The surface covered by this nanobody belongs to a 4'-phosphopantetheinyl transferase domain-containing protein. It spans helices, strands and neighbouring loops, and mixes charged side chains with nonpolar ones. All structures and binding outcomes here are computational estimates, not experimental measurements.

Target sequence: MEQWLELPSEAITFISAPGLAPRLMIDGLPEPGFSISHEAGFSLAAVNLNGALGVDLMQVQPVPDWQVVARDYLGPDVGARLRDVSETMRPVAFARAWCEREAFLKLHGRELGEWIEVGQLEGVGIEVELGTNMVGVVALKWPRCVALSRQVSSDSVIAFQ

Starting nanobody: EVQLVESGGGLVQPGGSLRLSCAASGFAFSMYEMSWVRQAPGKGLEWVAVIYYDGSRKDYVDSVKGRFTISRDNAKKSLYLQMNSLRAEDTAVYYCARLSIILGPGPGPWGGVRGQGTLVTVSS

In silico complex, binder last:
Amino acid sequence: MEQWLELPSEAITFISAPGLAPRLMIDGLPEPGFSISHEAGFSLAAVNLNGALGVDLMQVQPVPDWQVVARDYLGPDVGARLRDVSETMRPVAFARAWCEREAFLKLHGRELGEWIEVGQLEGVGIEVELGTNMVGVVALKWPRCVALSRQVSSDSVIAFQ
Amino acid sequence: EVQLVESGGGLVQPGGSLRLSCAASGFAFSMYEMSWVRQAPGKGLEWVAVIYYDGSRKDYVDSVKGRFTISRDNAKKSLYLQMNSLRAEDTAVYYCARLSIILGPGPGPWGGVRGQGTLVTVSS
């Protein structure tokens, strides 16, 4: 983070507490948007100097009850689209849809739960090309930023400016 | 193999209209955000429009709002850009893109996976 943002490490402060979203502080700047997700030994973190964001990371797995889960958490339109996707592609498609919902909730400071509220949320989900059996999504209100990124083994970091 | 093939570009006078098409294959098209990006001569890549995977939301760069309409047909795995009231500054190569972030040093994410492009020339 600090090296390719050309900042010394002491200029960056990470704040974490149980039950609270983690925060990142950079000396001399307004508080950036910050989000991090961990899954199956992988991590995805992102910072946005221009506003809020959310990230989520999910391992691709078969989901035998995907219809019920999609109905309850993803909405009827996403459920219908998952039905139209081939059985072979459905686990990836489900992980993508789930990650997008979670990333949108984080972008808007919302808890996982009611579908109706998610369906009204502004923003766009951007898939991160991870090259693994993992799906990652970054949610932003607007993708006008220049992105810088780095991957070290299973850890990925993205900065939006 | 992921493929995106753009078509529909050409020469048009200011105030004219064009409809760009993009044929997608090799991925679950209906599950991905899609975008149009453009590159004017001697300039960098500029995103133009984005559409959600289900078509429920769309957004545009300010300079094209009210003139351009992005749409998709998930059954046909196709993305479209209707361009009306074209201006000289719209002259560019237009690319269809799967909206994604490619990790590593390089340009921003808006044109991660994209096709070869189609040229639009607006000449007075």
């Amino acid at each position: 983070m600090e090296q390719w943002l050309e900042l010394p490490s002491e200029a960056i402060t990470f704040i974490s507490a149980p039950g609270l979203a983690p925060r990142l502080m950079i000396d001399g700047l307004p508080e950036p948007g910050f989000s991090i997700s961990h899954e199956a030994g992988f991590s995805l973190a992102a910072v946005n100097l221009n506003g809020a964001l959310g990230v989520d990371l999910m391992q691709v797995q078969p989901v035998p009850d995907w219809q019920v889960v999609a109905r309850d958490y993803l909405g009827p339109d996403v459920g219908a689209r998952l039905r139209d996707v081939s059985e072979t592609m459905r686990p990836v498609a489900f992980a993508r849809a789930w990650c997008e919902r979670e990333a949108f909730l984080k972008l808007h400071g919302r808890e996982l739960g009611e579908w109706i509220e998610v369906g009204q949320l502004e923003g766009v989900g951007i898939e991160v090309e991870l090259g693994t059996n993992m799906v990652g999504v970054v949610a932003l209100k607007w993708p006008r930023c220049v992105a810088l990124s780095r991957q070290v083994s299973s850890d990925s970091v993205i900065a939006f400016q | 193999e992921v493929q995106l093939v753009e078509s529909g570009g050409g020469l048009v006078q200011p105030g004219g209209s064009l409809r760009l098409s993009c044929a997608a294959s090799g991925f679950a098209f209906s599950m991905y955000e899609m975008s149009w990006v453009r590159q004017a001569p001697g300039k960098g890549l500029e995103w133009v429009a984005v559409i959600y995977y289900d078509g429920s939301r769309k957004d545009y760069v300010d300079s094209v709002k009210g003139r351009f309409t992005i749409s998709r047909d998930n059954a046909k795995k196709s993305l479209y850009l209707q361009m009306n009231s074209l201006r000289a500054e719209d002259t560019a190569v237009y690319y269809c893109a799967r909206l994604s972030i490619i990790l590593g040093p390089g340009p921003g994410p808006w044109g991660g996976v994209r096709g070869q492009g189609t040229l639009v020339t607006v000449s007075s």

Residues are numbered sequentially along each chain, not by an antibody scheme. Every mutation is in the nanobody, whose binding loops are CDR1, CDR2 and CDR3. Each design is compared with the reference, the best design so far.

## Design 1: p.Leu103Glu

In CDR3, p.Leu103Glu is predicted to be tolerated. Leucine lies against the target's Val128, Gln151, Ser156 and Ile158, whereas glutamate meets Arg150 and Gln151 and hydrogen-bonds to the latter's backbone. The new polar contact may offset the lost packing. The starting nanobody remains the reference.

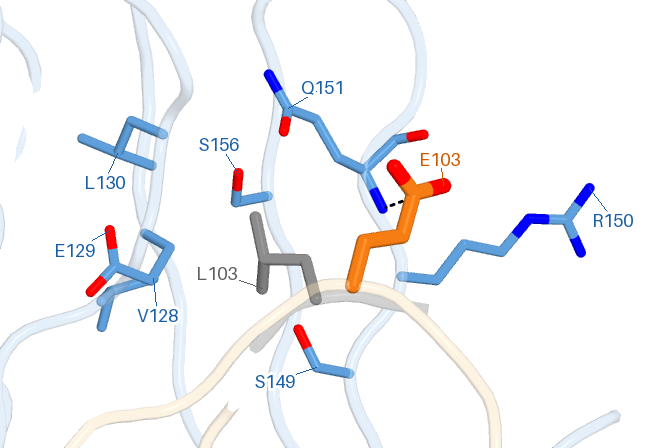
The p.Leu103Glu site, with the old side chain gray, the new one orange, and target residues including Val128, Arg150 and Gln151 blue. Dashes in these pictures mark polar contacts in a single prediction; the description keeps to bonds found in a majority of the models.

## Design 2: p.Met31Glu

Predicted affinity falls with p.Met31Glu in CDR1, and the mutation is discarded. Methionine rests on target Arg81 and Leu82. A charge may suit that spot poorly, but the variant cannot be placed reliably on the target, so its contacts offer no explanation.

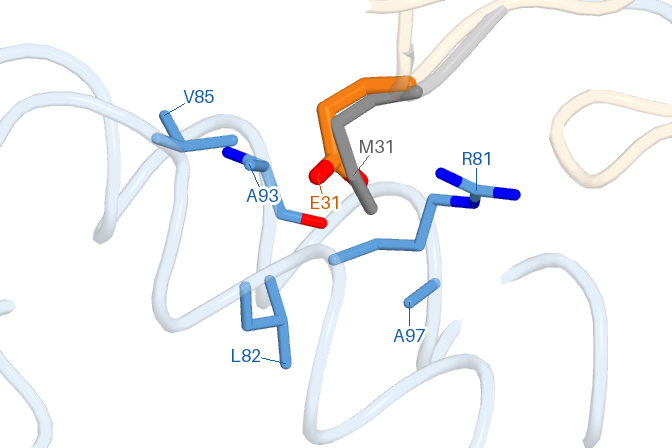
The p.Met31Glu variant laid onto the earlier pose, near target Arg81, Leu82 and Val85.

## Design 3: p.Asp59Val

The CDR2 mutation p.Asp59Val gives a better predicted binder and is kept. Aspartate sits against target Trp142, while valine only grazes Gly123. Elsewhere, binder Asp54 gains a salt bridge to target Arg81 and binder Arg57 a hydrogen bond to the Gly123 backbone, although binder Tyr32 loses contact with target Glu127. The benefit may come from these adjustments, or from removing a charge beside an aromatic ring.

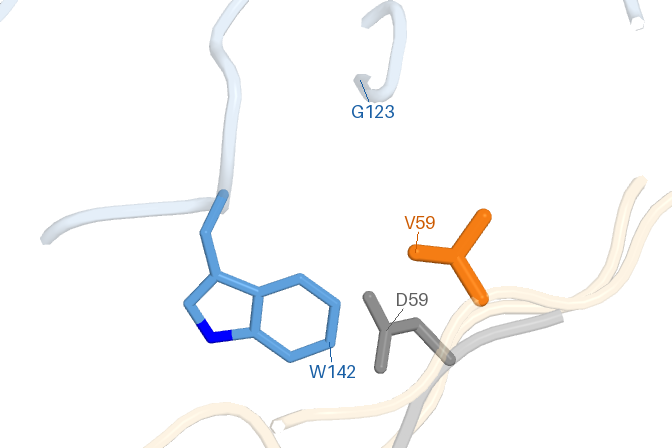
The p.Asp59Val site with target Gly123 and Trp142.

## Design 4: p.Arg57Ile

Also in CDR2, p.Arg57Ile is predicted to be damaging. Arginine touches target Gly119 and hydrogen-bonds to the backbone at Leu121 and Gly123. Isoleucine finds no stable partner, and the salt bridge from binder Asp54 disappears too. This target loop seems to need a long hydrogen-bond donor, and Arg57 stays.

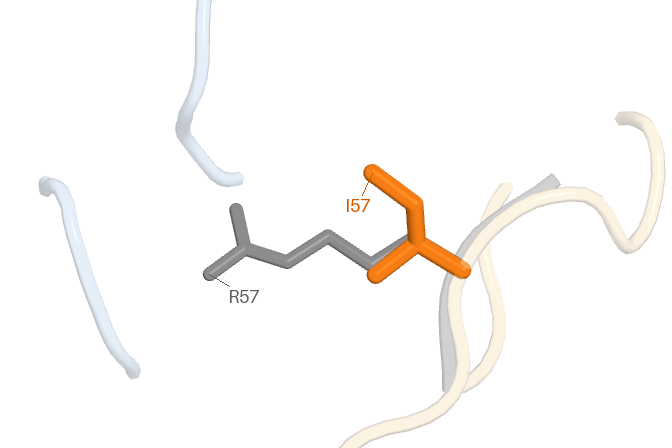
The p.Arg57Ile site, with the old binder laid onto the new pose and no target residue near enough to draw.

## Design 5: p.Tyr32Gln

With p.Tyr32Gln in CDR1, the design is superior by the score and becomes the reference. At this stage neither tyrosine nor glutamine touches the target consistently, so the contacts do not explain the gain.

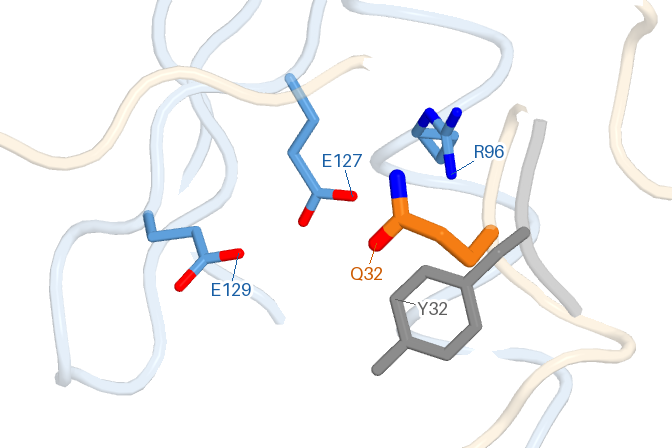
The p.Tyr32Gln site with target Arg96, Glu127 and Glu129.

## Design 6: p.Ser56Ala and p.Ile101Val

Together, p.Ser56Ala in CDR2 and p.Ile101Val in CDR3 are predicted to be harmful, and neither is kept. Alanine gives up only a faint contact with target Arg81. Ile101 fits among target Ile126, Val128, Val146, Ile158 and Phe160. Valine, one carbon smaller, retains only Val146 of these, although the backbone hydrogen bonds to Glu127 and Glu129 survive.

An underfilled hydrophobic patch is a plausible cause. However, binder Tyr52 also loses its hydrogen bond to target Glu100, and neither mutation is tested alone.

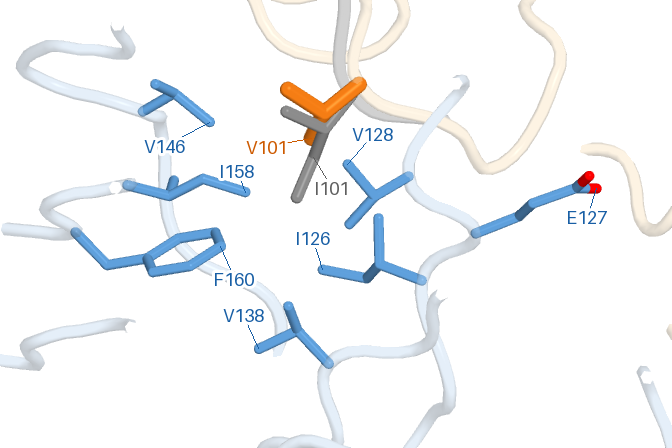
The p.Ile101Val site with target Ile126, Val128, Val146, Ile158 and Phe160.

## Design 7: p.Asp54Trp and p.Ser100Tyr

Combining p.Asp54Trp in CDR2 with p.Ser100Tyr in CDR3 raises predicted affinity, and both are carried forward. Tryptophan gives up the salt bridge to target Arg81 but still lies against that residue. Tyrosine preserves serine's hydrogen bond to target Glu129 and extends the packing to Glu127. Broader aromatic surfaces may outweigh the lost polar interactions, which include the salt bridge from binder Arg98 to Glu129. This comparison alone cannot divide the credit.

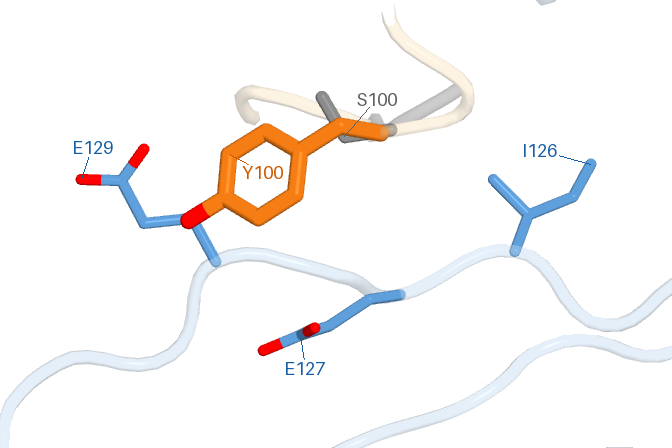
The p.Ser100Tyr site with target Ile126, Glu127 and Glu129.

## Design 8: p.Ile102Met

The CDR3 mutation p.Ile102Met is predicted to be harmless. Both side chains merely brush target Glu129 and Ser149, which probably explains why the exchange matters little. The reference is unchanged.

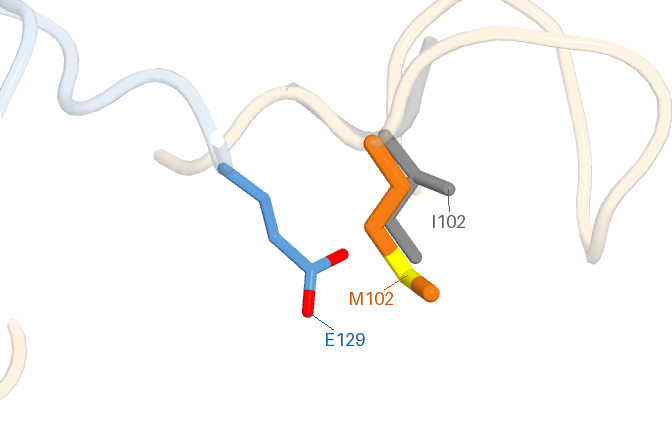
The p.Ile102Met site beside target Glu129.

## Design 9: p.Trp54Asp

The reversion p.Trp54Asp makes a far poorer predicted binder. Aspartate restores the salt bridge to target Arg81, at the expense of tryptophan's packing there. Because Tyr100 remains, this design isolates the value of Trp54, which is retained. A broad ring against the arginine appears to be worth much more here than an opposite charge.

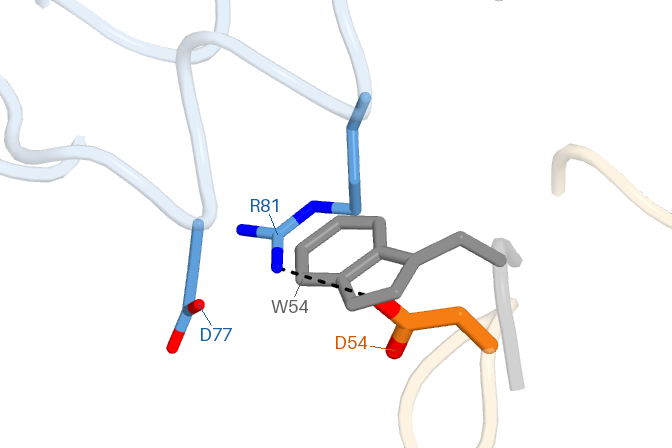
The p.Trp54Asp site with target Asp77 and Arg81.

## Design 10: p.Glu33Ala and p.Val59Asp

When p.Glu33Ala in CDR1 accompanies p.Val59Asp in CDR2, predicted affinity falls sharply, and both are rejected. Alanine removes a like-charge approach to target Glu127, but also a salt bridge to Arg96. At position 59, both residues contact target Trp142, so the mutation puts a charge back beside the ring. Design 3 also disfavours that aspartate, but either mutation could contribute here.

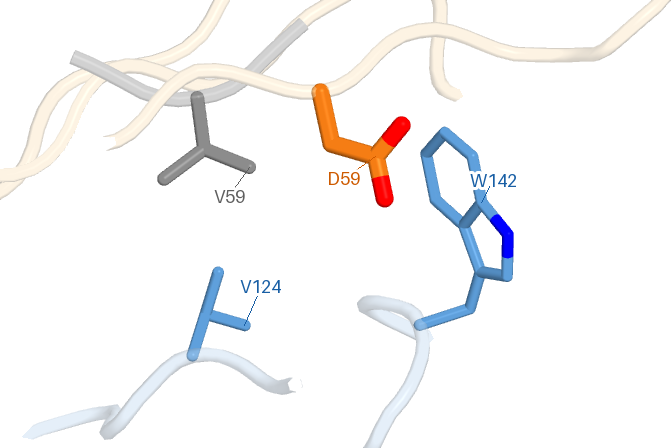
The p.Val59Asp site with target Val124 and Trp142.

## Design 11: p.Tyr53Gln and p.Ile102Thr

The pairing of p.Tyr53Gln in CDR2 and p.Ile102Thr in CDR3 is predicted to be advantageous, and both enter the reference. Glutamine replaces tyrosine's packing against target Arg81 with a hydrogen bond, while threonine, like isoleucine, only skims Glu129 and Ser149. Binder Met31 also settles against target Met89 and Ala93. The fit along the helices may improve, though neither mutation's effect is isolated.

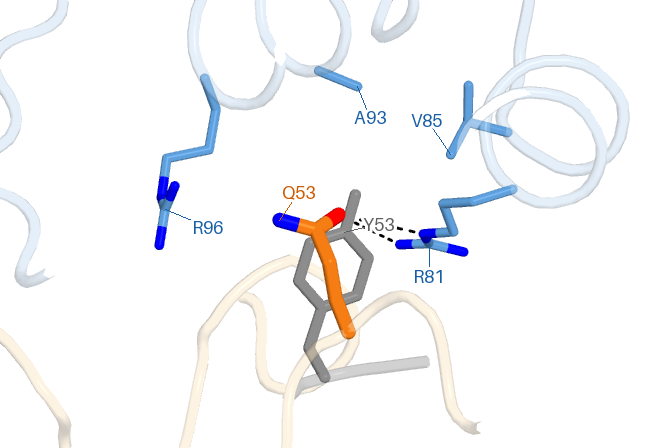
The p.Tyr53Gln site with target Arg81, Val85, Ala93 and Arg96.

## Design 12: p.Gly104Leu

In CDR3, p.Gly104Leu leaves predicted affinity about level and is not adopted. Glycine's backbone hydrogen bond to target Ser149 is lost, and leucine makes no lasting contact. A new hydrogen bond from binder Thr102 to target Glu129 may compensate.

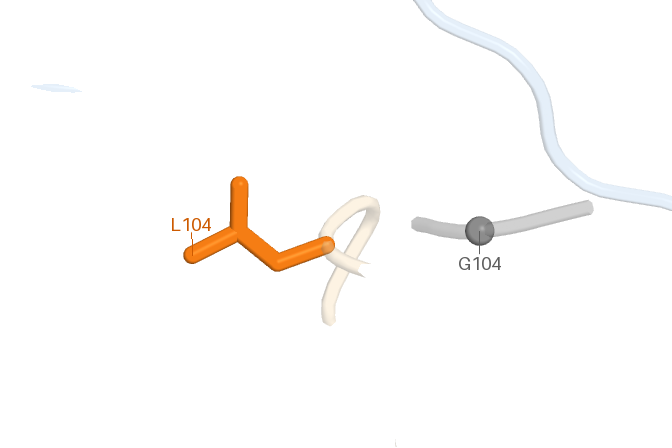
The p.Gly104Leu site, with the old binder laid onto the new pose and no target residue within drawing range.

## Design 13: p.Gln53Tyr and p.Trp54Asp

The double reversion p.Gln53Tyr and p.Trp54Asp is far inferior by the score, so the reference stands. Tyrosine still hydrogen-bonds to target Arg81, and aspartate forms a salt bridge with it. What disappears is tryptophan's wider contact with target Asp77, Val78, Ala97 and Glu100, along with the packing of binder Met31. Design 9 suggests that losing Trp54 is a major cause, without excluding a role for position 53.

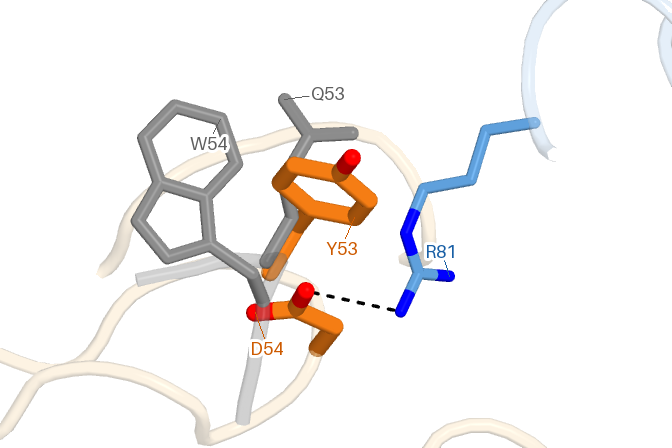
The p.Gln53Tyr and p.Trp54Asp sites near target Arg81, with the old binder laid onto the new pose.

## Design 14: p.Arg57Thr

Introducing p.Arg57Thr into CDR2 yields a poorer predicted binder, and arginine is retained. It lies along target Gln120 and hydrogen-bonds to the Gly123 backbone, whereas threonine holds no steady contact. Binder Met31 and Gln53 also lose interactions. Since both threonine and isoleucine fall short, the position probably requires reach as well as polarity.

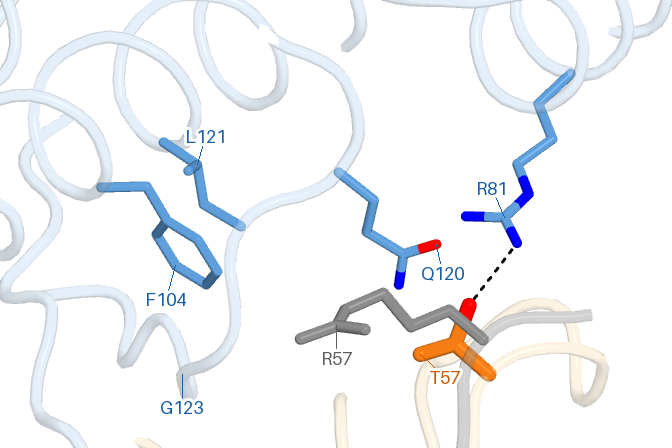
The p.Arg57Thr site with target Phe104, Gln120, Leu121 and Gly123.

## Design 15: p.Leu103Gly

Removing a CDR3 side chain with p.Leu103Gly is predicted to be tolerated, but the reference does not change. Leucine's packing against target Val128, Gln151 and Ile158 gives way to glancing contacts with Glu129 and Ser149. New hydrogen bonds from binder Arg57 and Thr102 may make up the difference. As in Design 1, the leucine appears dispensable.

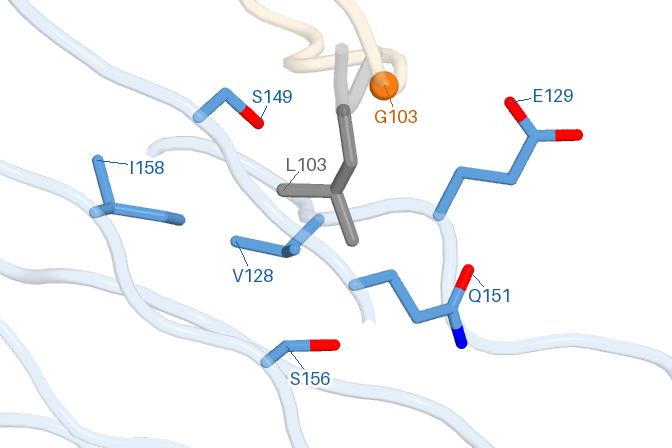
The p.Leu103Gly site with target Val128, Ser149, Gln151 and Ile158.

## What the predictions favour

Design 11 is the best overall and a far better predicted binder than the start, with a confidently modelled interface. It carries p.Tyr32Gln, p.Tyr53Gln, p.Asp54Trp, p.Asp59Val, p.Ser100Tyr and p.Ile102Thr.

Final nanobody: EVQLVESGGGLVQPGGSLRLSCAASGFAFSMQEMSWVRQAPGKGLEWVAVIYQWGSRKVYVDSVKGRFTISRDNAKKSLYLQMNSLRAEDTAVYYCARLYITLGPGPGPWGGVRGQGTLVTVSS

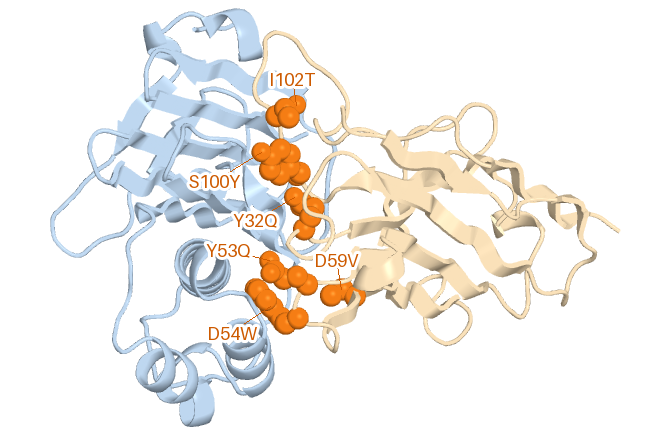
The whole final complex, with the target pale blue, the binder pale orange and side chains that differ from the start as orange spheres.

In CDR2, the predictions favour a large aromatic residue, Trp54, against the target helices around Arg81. They also favour a long donor, Arg57, reaching the target backbone at Gly123, and a nonpolar Val59 beside target Trp142. In CDR3, the modelled backbone pairs with target Glu127 and Glu129 while Ile101 fills the adjacent hydrophobic patch. In CDR1, Met31 supplies nonpolar packing and Glu33 a salt bridge, while Gln32 is preferred for unexplained reasons.

The evidence for Glu33, Gln53, Tyr100, Ile101 and Thr102 comes from paired mutations and is less certain. Binder positions 102 to 104 accept every replacement tried. The predictions argue against acidic residues at binder positions 31, 54 and 59, short branched side chains at 57 and, more tentatively, a smaller side chain at 101.